# Edits to a minibinder against a BcepMu gp16 family protein

The target is a phage-associated protein of the BcepMu gp16 family.

Target sequence: MPKTHFKPLPYPQTLESARAYFLRHGINRSEWARYFGVDQQAISDLLRGQLKGTWGEAHKTAVLLGLKPNPDTPHKTAA

Starting binder sequence: SKEETIKFIEENFLKGEDSKLEEYVKNMSIDDLKNFMSYLKYYYNNILGKLGKEDKKVRKIMRRAERLGDFVIDRIEELEKEEEEKNQ

Structure prediction before any mutation:
């Protein structure tokens, strides 16, 4: 069984700092995406600025990437 | 309107007609934008989400919906800011 566990990136991040975070910590984006159950293409689109991550599945990904502030709502009554 | 808005979303946005969507949304009032956003969220969660997030075609359409929703939310925020500035 995989023993890797990842953490969300700390808020706040810019697009550049979030990209650097993966490189600095040697994080494989595909493994990170699988761990959190998010779409790797959404990560790529967010980090390139093609998605803003305001709502939907992209918002969950953006919060995990530290691009959006939402520490109070990701687990708010299982929302 | 509700039916017209959903039909517009299906025909022009989610089936590949991106350019008309920004023009359509750009001229909406705050109330119309909020209604549009509600219908988009409904379609996203109850139609696209139930078709299967693991289908690549569905995910591509969902990401397009997310981009349109980002634009709508930004527009609502712009208009709300303008109203606040007028009241200050």
């Amino acid at each position: 069984m995989p023993k890797t566990h990842f953490k969300p990136l700390p808020y706040p991040q810019t697009l550049e700092s979030a990209r650097a975070y993966f490189l600095r910590h040697g994080i494989n984006r595909s493994e990170w995406a699988r761990y959190f159950g998010v779409d790797q293409q959404a990560i790529s689109d967010l980090l390139r600025g093609q998605l803003k991550g305001t709502w939907g599945e992209a918002h969950k990904t953006a919060v995990l990437l530290g691009l959006k502030p939402n520490p109070d709502t990701p687990h708010k009554t299982a929302a | 309107s509700k039916e017209e808005t959903i039909k517009f979303i299906e025909e022009n946005f989610l089936k590949g007609e991106d350019s008309k969507l920004e023009e359509y949304v750009k001229n909406m009032s705050i109330d119309d934008l909020k209604n549009f956003m509600s219908y988009l969220k409904y379609y996203y969660n109850n139609i696209l989400g139930k078709l299967g997030k693991e289908d690549k075609k569905v995910r591509k359409i969902m990401r397009r919906a997310e981009r349109l929703g980002d634009f709508v939310i930004d527009r609502i925020e712009e208009l709300e800011k303008e109203e606040e500035e007028k009241n200050q």

All structures and binding outcomes here are computational predictions, not assay results.

Candidate 1. The starting binder is the first template, the design to be edited and compared against. The edit is L to I at position 40, in helix 3, where leucine rests against target W55. Predicted affinity stays about the same. Isoleucine also meets W55, suggesting that either aliphatic shape fits. The template is unchanged.

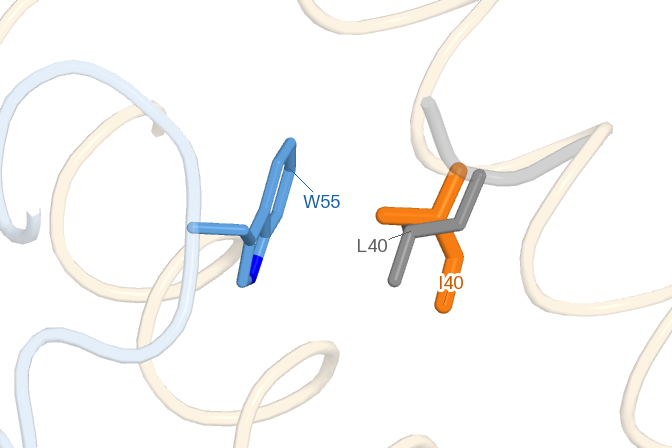
L to I at position 40 beside target W55, with the old side chain gray, the new one orange and the target blue. Here and below, any dashes link polar atoms that lie close in one sampled model; some don't hold up in repeat predictions, and the text doesn't count them.

Candidate 2. The edit is G to K at position 69, in helix 4, where glycine grazes target W55. The binder is now predicted to bind far less readily, and the edit is dropped. No reliable bound arrangement emerges. Glycine has no side chain, so it probably leaves room for the target's tryptophan that lysine would fill.

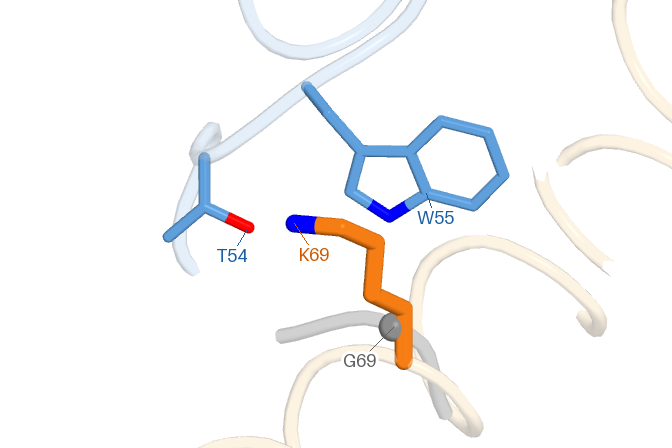
G to K at position 69, with target T54 and W55.

Candidate 3. The edits are E to K at position 54, a loop site without lasting target contact, and D to L at position 74, in helix 4, where aspartate forms a salt bridge with target K52. In silico, the pair should raise affinity. Position 54 stays free, leucine only brushes K52, and binder R67 gains contact with target Q50. The salt bridge appears dispensable, but neither edit can be credited alone. Both enter the template.

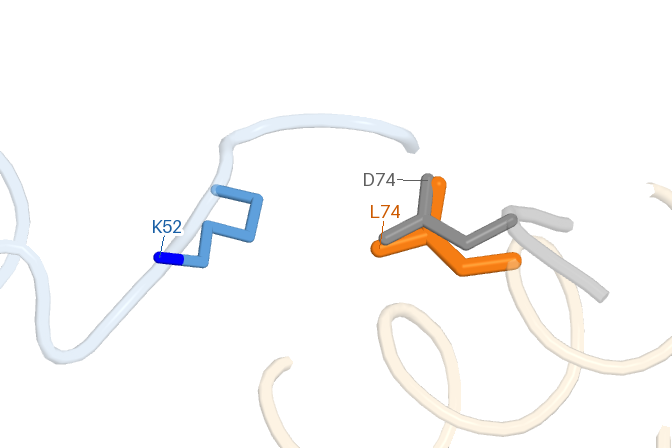
D to L at position 74, with target K52.

Candidate 4. The edit is D to S at position 55, a binder loop site with no stable target contact. The result is a tighter predicted binder than the template. Serine does not engage the target either, so the contacts do not explain the gain. The edit is carried forward.

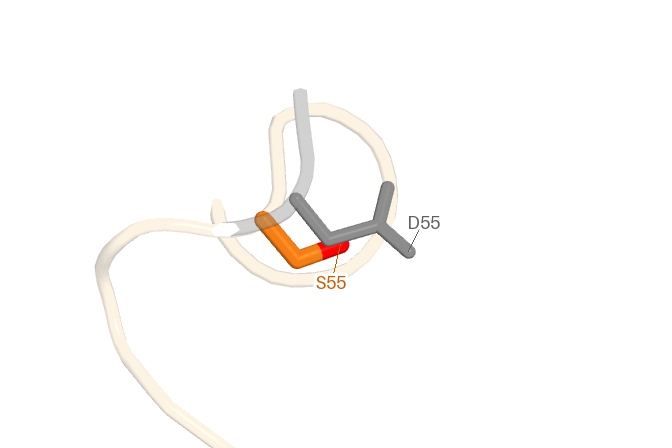
D to S at position 55, with no target residue near enough to draw.

Candidate 5. The edit is E to N at position 66, in helix 4. Glutamate lies against target A58 and hydrogen bonds to the backbone of target E57 and A58, while its own backbone bonds to target W55. The edit weakens predicted affinity and is dropped. Asparagine keeps the W55 bond and A58 packing but loses the bonds to E57 and A58. These residues begin a target helix, whose exposed amides probably favor glutamate's reach and negative charge.

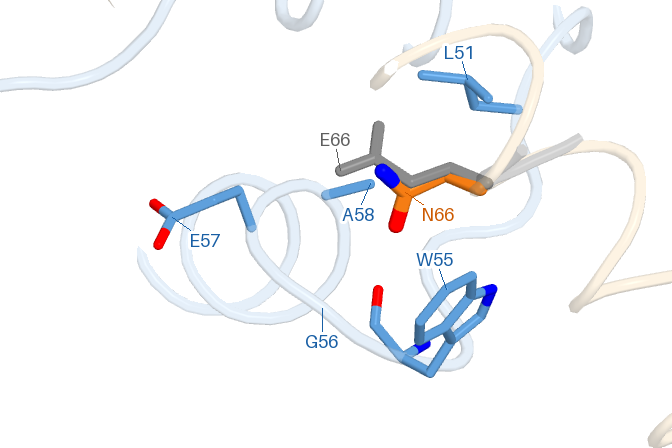
E to N at position 66, with target W55, E57 and A58.

Candidate 6. The edits are E to M at position 66, which bonds to that helix end, and G to L at position 69, which skims target T54 and W55. The binder is expected to bind much less readily, and neither is kept. Methionine meets target L51, W55 and A58 without hydrogen bonding. Leucine presses on W55, while binder M37 and L40 lose it. Lost bonds and crowding may both contribute.

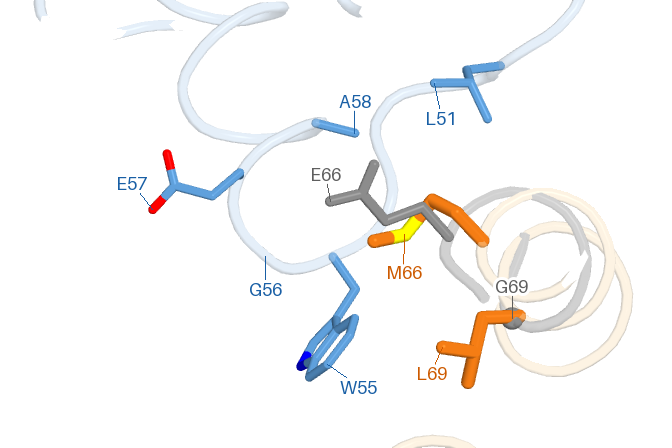
E to M at position 66 and G to L at position 69, with target L51, W55 and A58.

Candidate 7. The edits are Y to F at position 44, in helix 3, and A to T at position 65, in helix 4. Tyrosine lies against target W55 and G56 and bonds to the backbone of target E57, while alanine just reaches W55. In silico, the pair should leave affinity much as it is. Phenylalanine touches W55, G56 and E57 without the bond, threonine and binder E66 pack against W55, and binder L40 loses it. The hydroxyl may be dispensable, or new packing may offset its loss. The template stands.

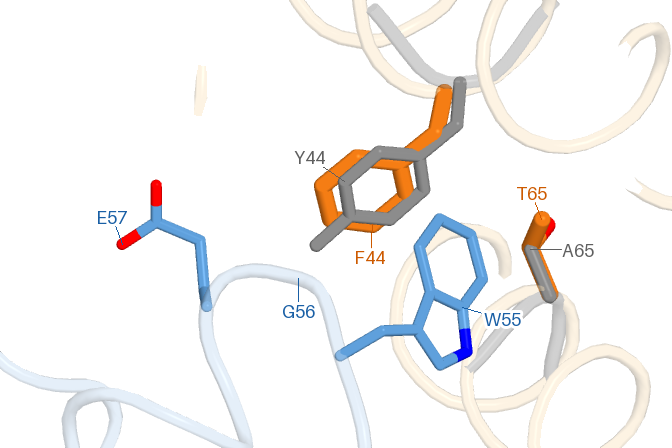
Y to F at position 44 and A to T at position 65, with target W55, G56 and E57.

Candidate 8. The edit is M to F at position 37, in helix 3, where methionine contacts target W55. The result is a looser predicted binder than the template and is set aside. Phenylalanine still contacts W55, so the contacts give no clear reason. A flexible chain may fit the tryptophan better than a rigid ring.

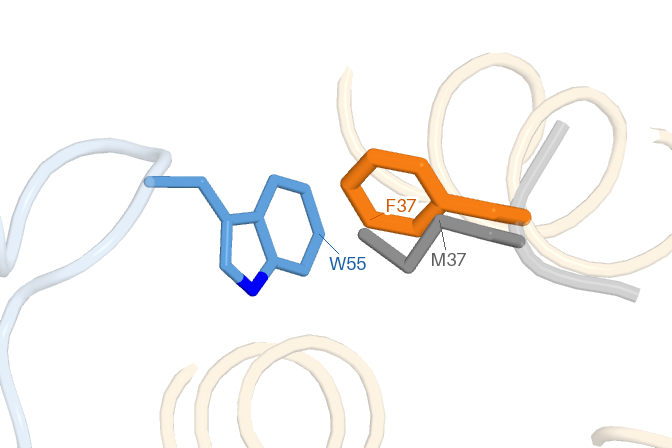
M to F at position 37, with target W55.

Candidate 9. The edits are A to I at position 65, which grazes target W55, and E to R at position 66, which bonds to target W55, E57 and A58. Predicted affinity falls sharply, and both are dropped. Isoleucine packs against W55. Arginine keeps the W55 bond but trades the helix end for target L51 and a salt bridge with target D39. Binder L40 loses W55, and binder Y44 loses target G56 and E57. Charge reversal is a plausible cause, though it is not isolated.

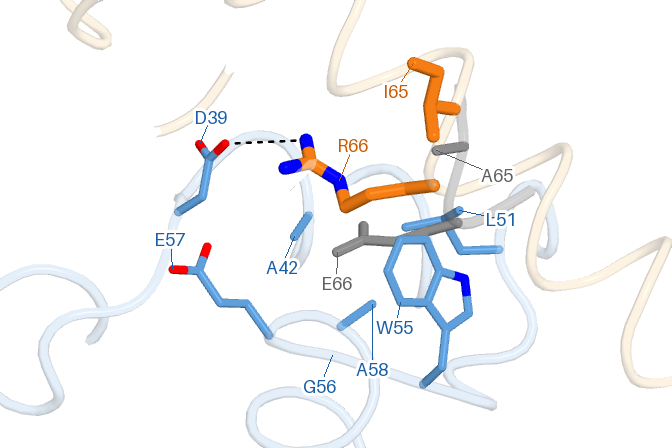
A to I at position 65 and E to R at position 66, with target D39, L51, W55, E57 and A58.

Candidate 10. The edits are L to W at position 40, which touches target W55, and K to I at position 53, a loop site that forms a salt bridge with target E57. The binder is predicted to bind less readily, so the template stands. Tryptophan still meets W55, as binder E66 now does, and isoleucine touches E57 without the charge pairing. Target T54 loses its backbone bond to binder D70 and its packing with binder I73. Added bulk may shift the interface, although the lost charge could also matter.

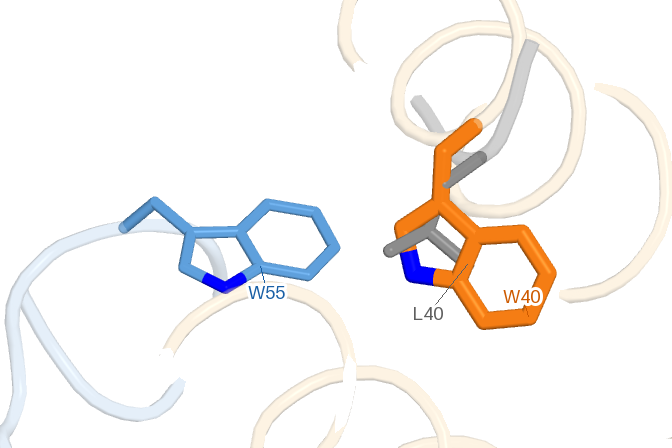
L to W at position 40, with target W55.

Candidate 11. The edits are R to K at position 63, in helix 4, and G to W at position 69. Arginine forms salt bridges with target D39 and D45 and touches target Q41, while glycine skims target T54 and W55. In silico, the pair should greatly lower affinity, and it is discarded. No dependable complex is modelled. Crowding at position 69 would fit candidate 2, and the effect of lysine at position 63 remains unknown.

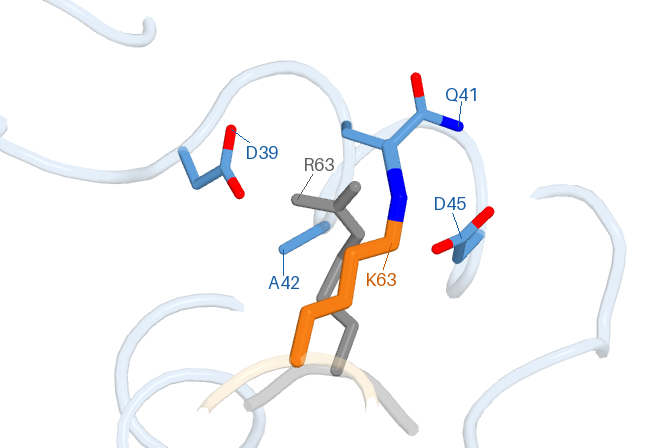
R to K at position 63, with target D39, Q41, A42 and D45.

Candidate 12. The edit is K to R at position 53, where lysine lies against target E57 and pairs with its charge. The result is predicted to bind about as tightly as the template, which is retained. Arginine makes no lasting target contact, suggesting that this salt bridge contributes little.

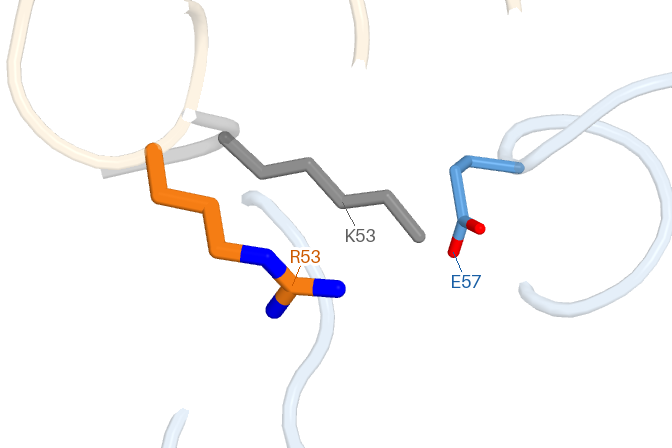
K to R at position 53, with target E57.

Candidate 13. The edit is A to Y at position 65, where alanine lightly touches target W55. Computed affinity is essentially unchanged, and the template stays. Tyrosine also only grazes W55, binder L74 gains target T54, and binder E66 loses its bond to target A58. The site appears to accept a large ring without benefiting from it.

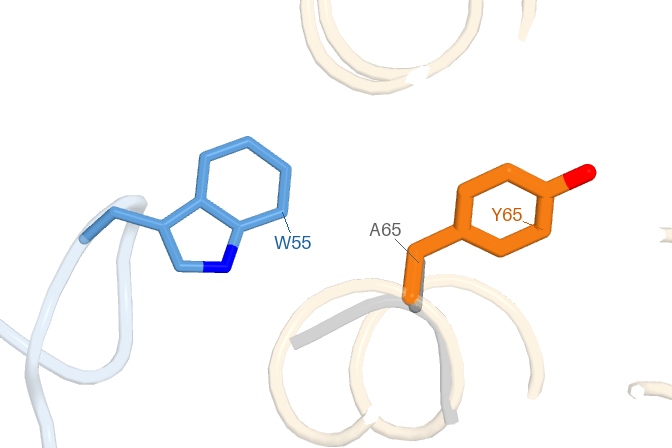
A to Y at position 65, with target W55.

Candidate 14. The edit is E to Q at position 66, where glutamate bonds to target W55, E57 and A58. The binder is expected to bind less readily, and the edit is dropped. Glutamine keeps the W55 bond and touches target L51 but leaves the helix end, and binder Y44 loses target G56 and E57. Since glutamine matches glutamate in length, the charged carboxylate is probably what matters.

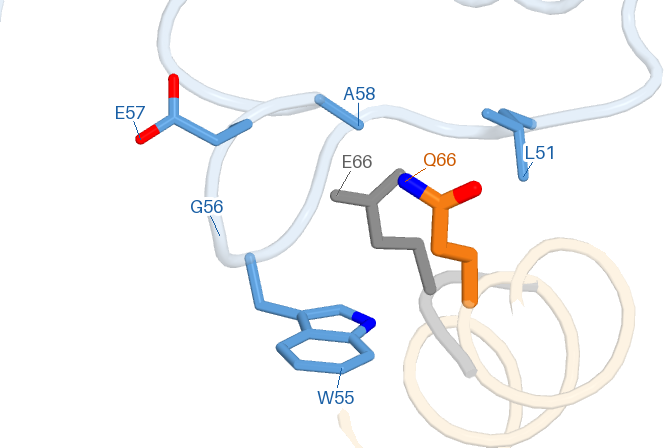
E to Q at position 66, with target L51, W55, E57 and A58.

Candidate 15. The edits are Y to H at position 44, which contacts target W55, G56 and E57, and D to H at position 70, in helix 4. Aspartate rests against target K52 and bonds to its backbone, and to both backbone and side chain of target T54. Predicted affinity drops steeply, and neither edit is kept. No trustworthy bound structure results. Histidine probably replaces aspartate's bonding poorly, but either edit could be responsible.

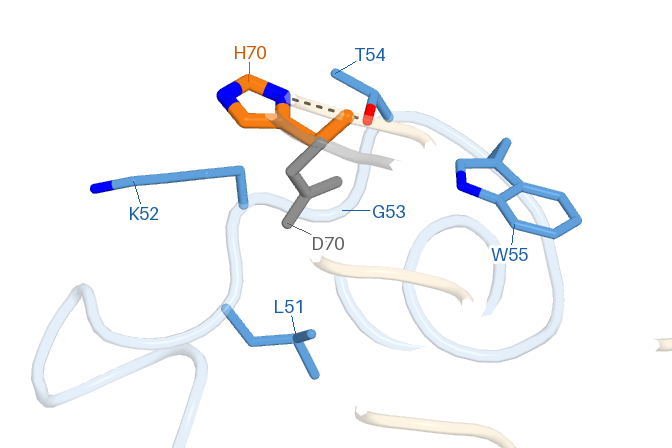
D to H at position 70, with target K52, G53 and T54.

Candidate 16. The edit is K to E at position 41, in helix 3, where lysine lies against target W55. In silico, this should lower affinity, so lysine stays. Glutamate also touches W55, leaving the loss unexplained by contacts alone. The electron-rich ring may prefer a long, positive neighbor to a negative one.

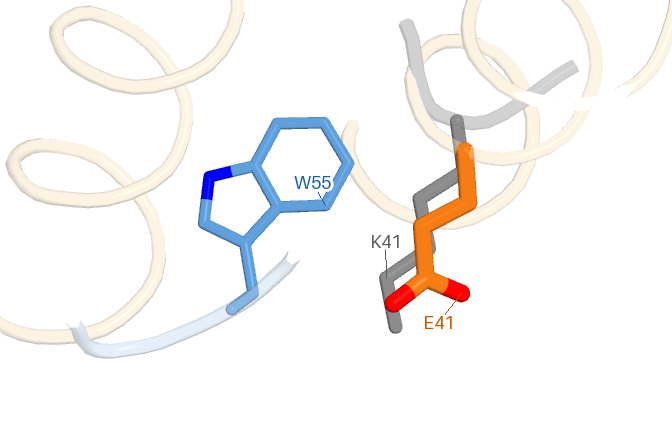
K to E at position 41, with target W55.

Candidate 17. The edits are E to Y at position 66, which bonds to target W55, E57 and A58, and G to W at position 69, which brushes target T54 and W55. The result is a far looser predicted binder than the template and is discarded. It cannot be placed on the target with confidence. The likely reasons, inseparable here, are the missing carboxylate and crowding of W55.

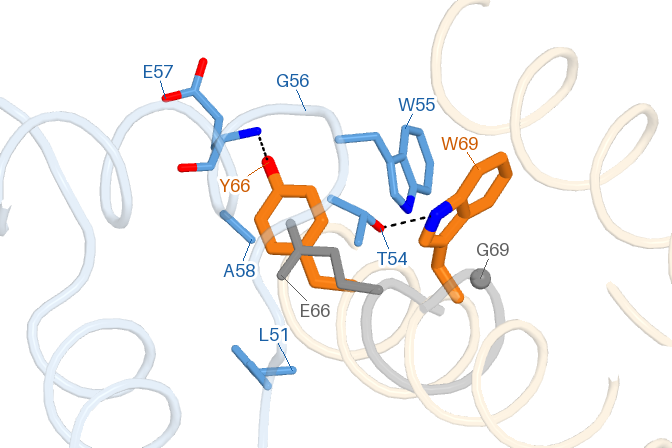
E to Y at position 66 and G to W at position 69, with target T54, W55, E57 and A58.

Candidate 18. The edits are K to M at position 2, in helix 1 with no stable target contact, and A to V at position 65, which grazes target W55. The binder is now predicted to bind more readily, and both edits are kept. Methionine stays off the target, valine packs against W55, binder L74 gains target T54, and binder L40 loses W55. Valine's compact hydrophobic branch plausibly improves the fit, but its effect is not isolated.

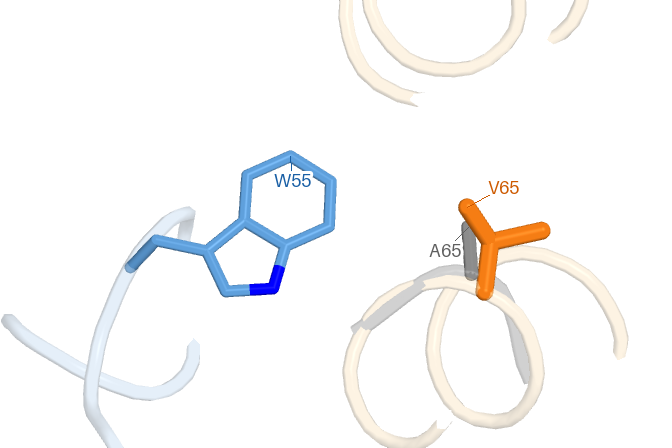
A to V at position 65, with target W55.

The best design is candidate 18, which has a confidently modelled interface and is predicted to bind far better than the start. It carries K to M at position 2, E to K at position 54, D to S at position 55, A to V at position 65 and D to L at position 74.

Final binder sequence: SMEETIKFIEENFLKGEDSKLEEYVKNMSIDDLKNFMSYLKYYYNNILGKLGKKSKKVRKIMRRVERLGDFVILRIEELEKEEEEKNQ

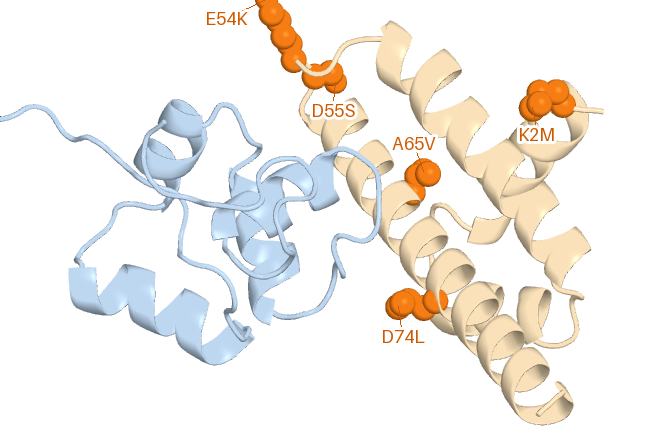
The final complex, with the target pale blue, the binder pale orange and side chains that differ from the start as orange spheres.

The predictions favor a binder that surrounds target W55 without crowding it, using binder M37, K41, Y44, V65 and I73. They prefer methionine to phenylalanine at position 37 and lysine to glutamate at position 41. Position 44 appears to accept tyrosine or phenylalanine, and position 65 is permissive, with valine in the best design. Position 69 is best left as glycine, since every candidate with a side chain there fares far worse, although only lysine is tried alone.

Around this core, the predictions favor carboxylates facing the target backbone: binder E66 at target E57 and A58 and, on less direct evidence, binder D70 at target K52 and T54. Even the similar amides are to be avoided at position 66. Binder R59 pairs with target D39, and binder R63 with target D39 and D45, though neither is tested alone. The salt bridges from binder positions 53 and 74 appear optional, and the predicted gain from serine at binder position 55 suggests that residues outside the interface also deserve attention.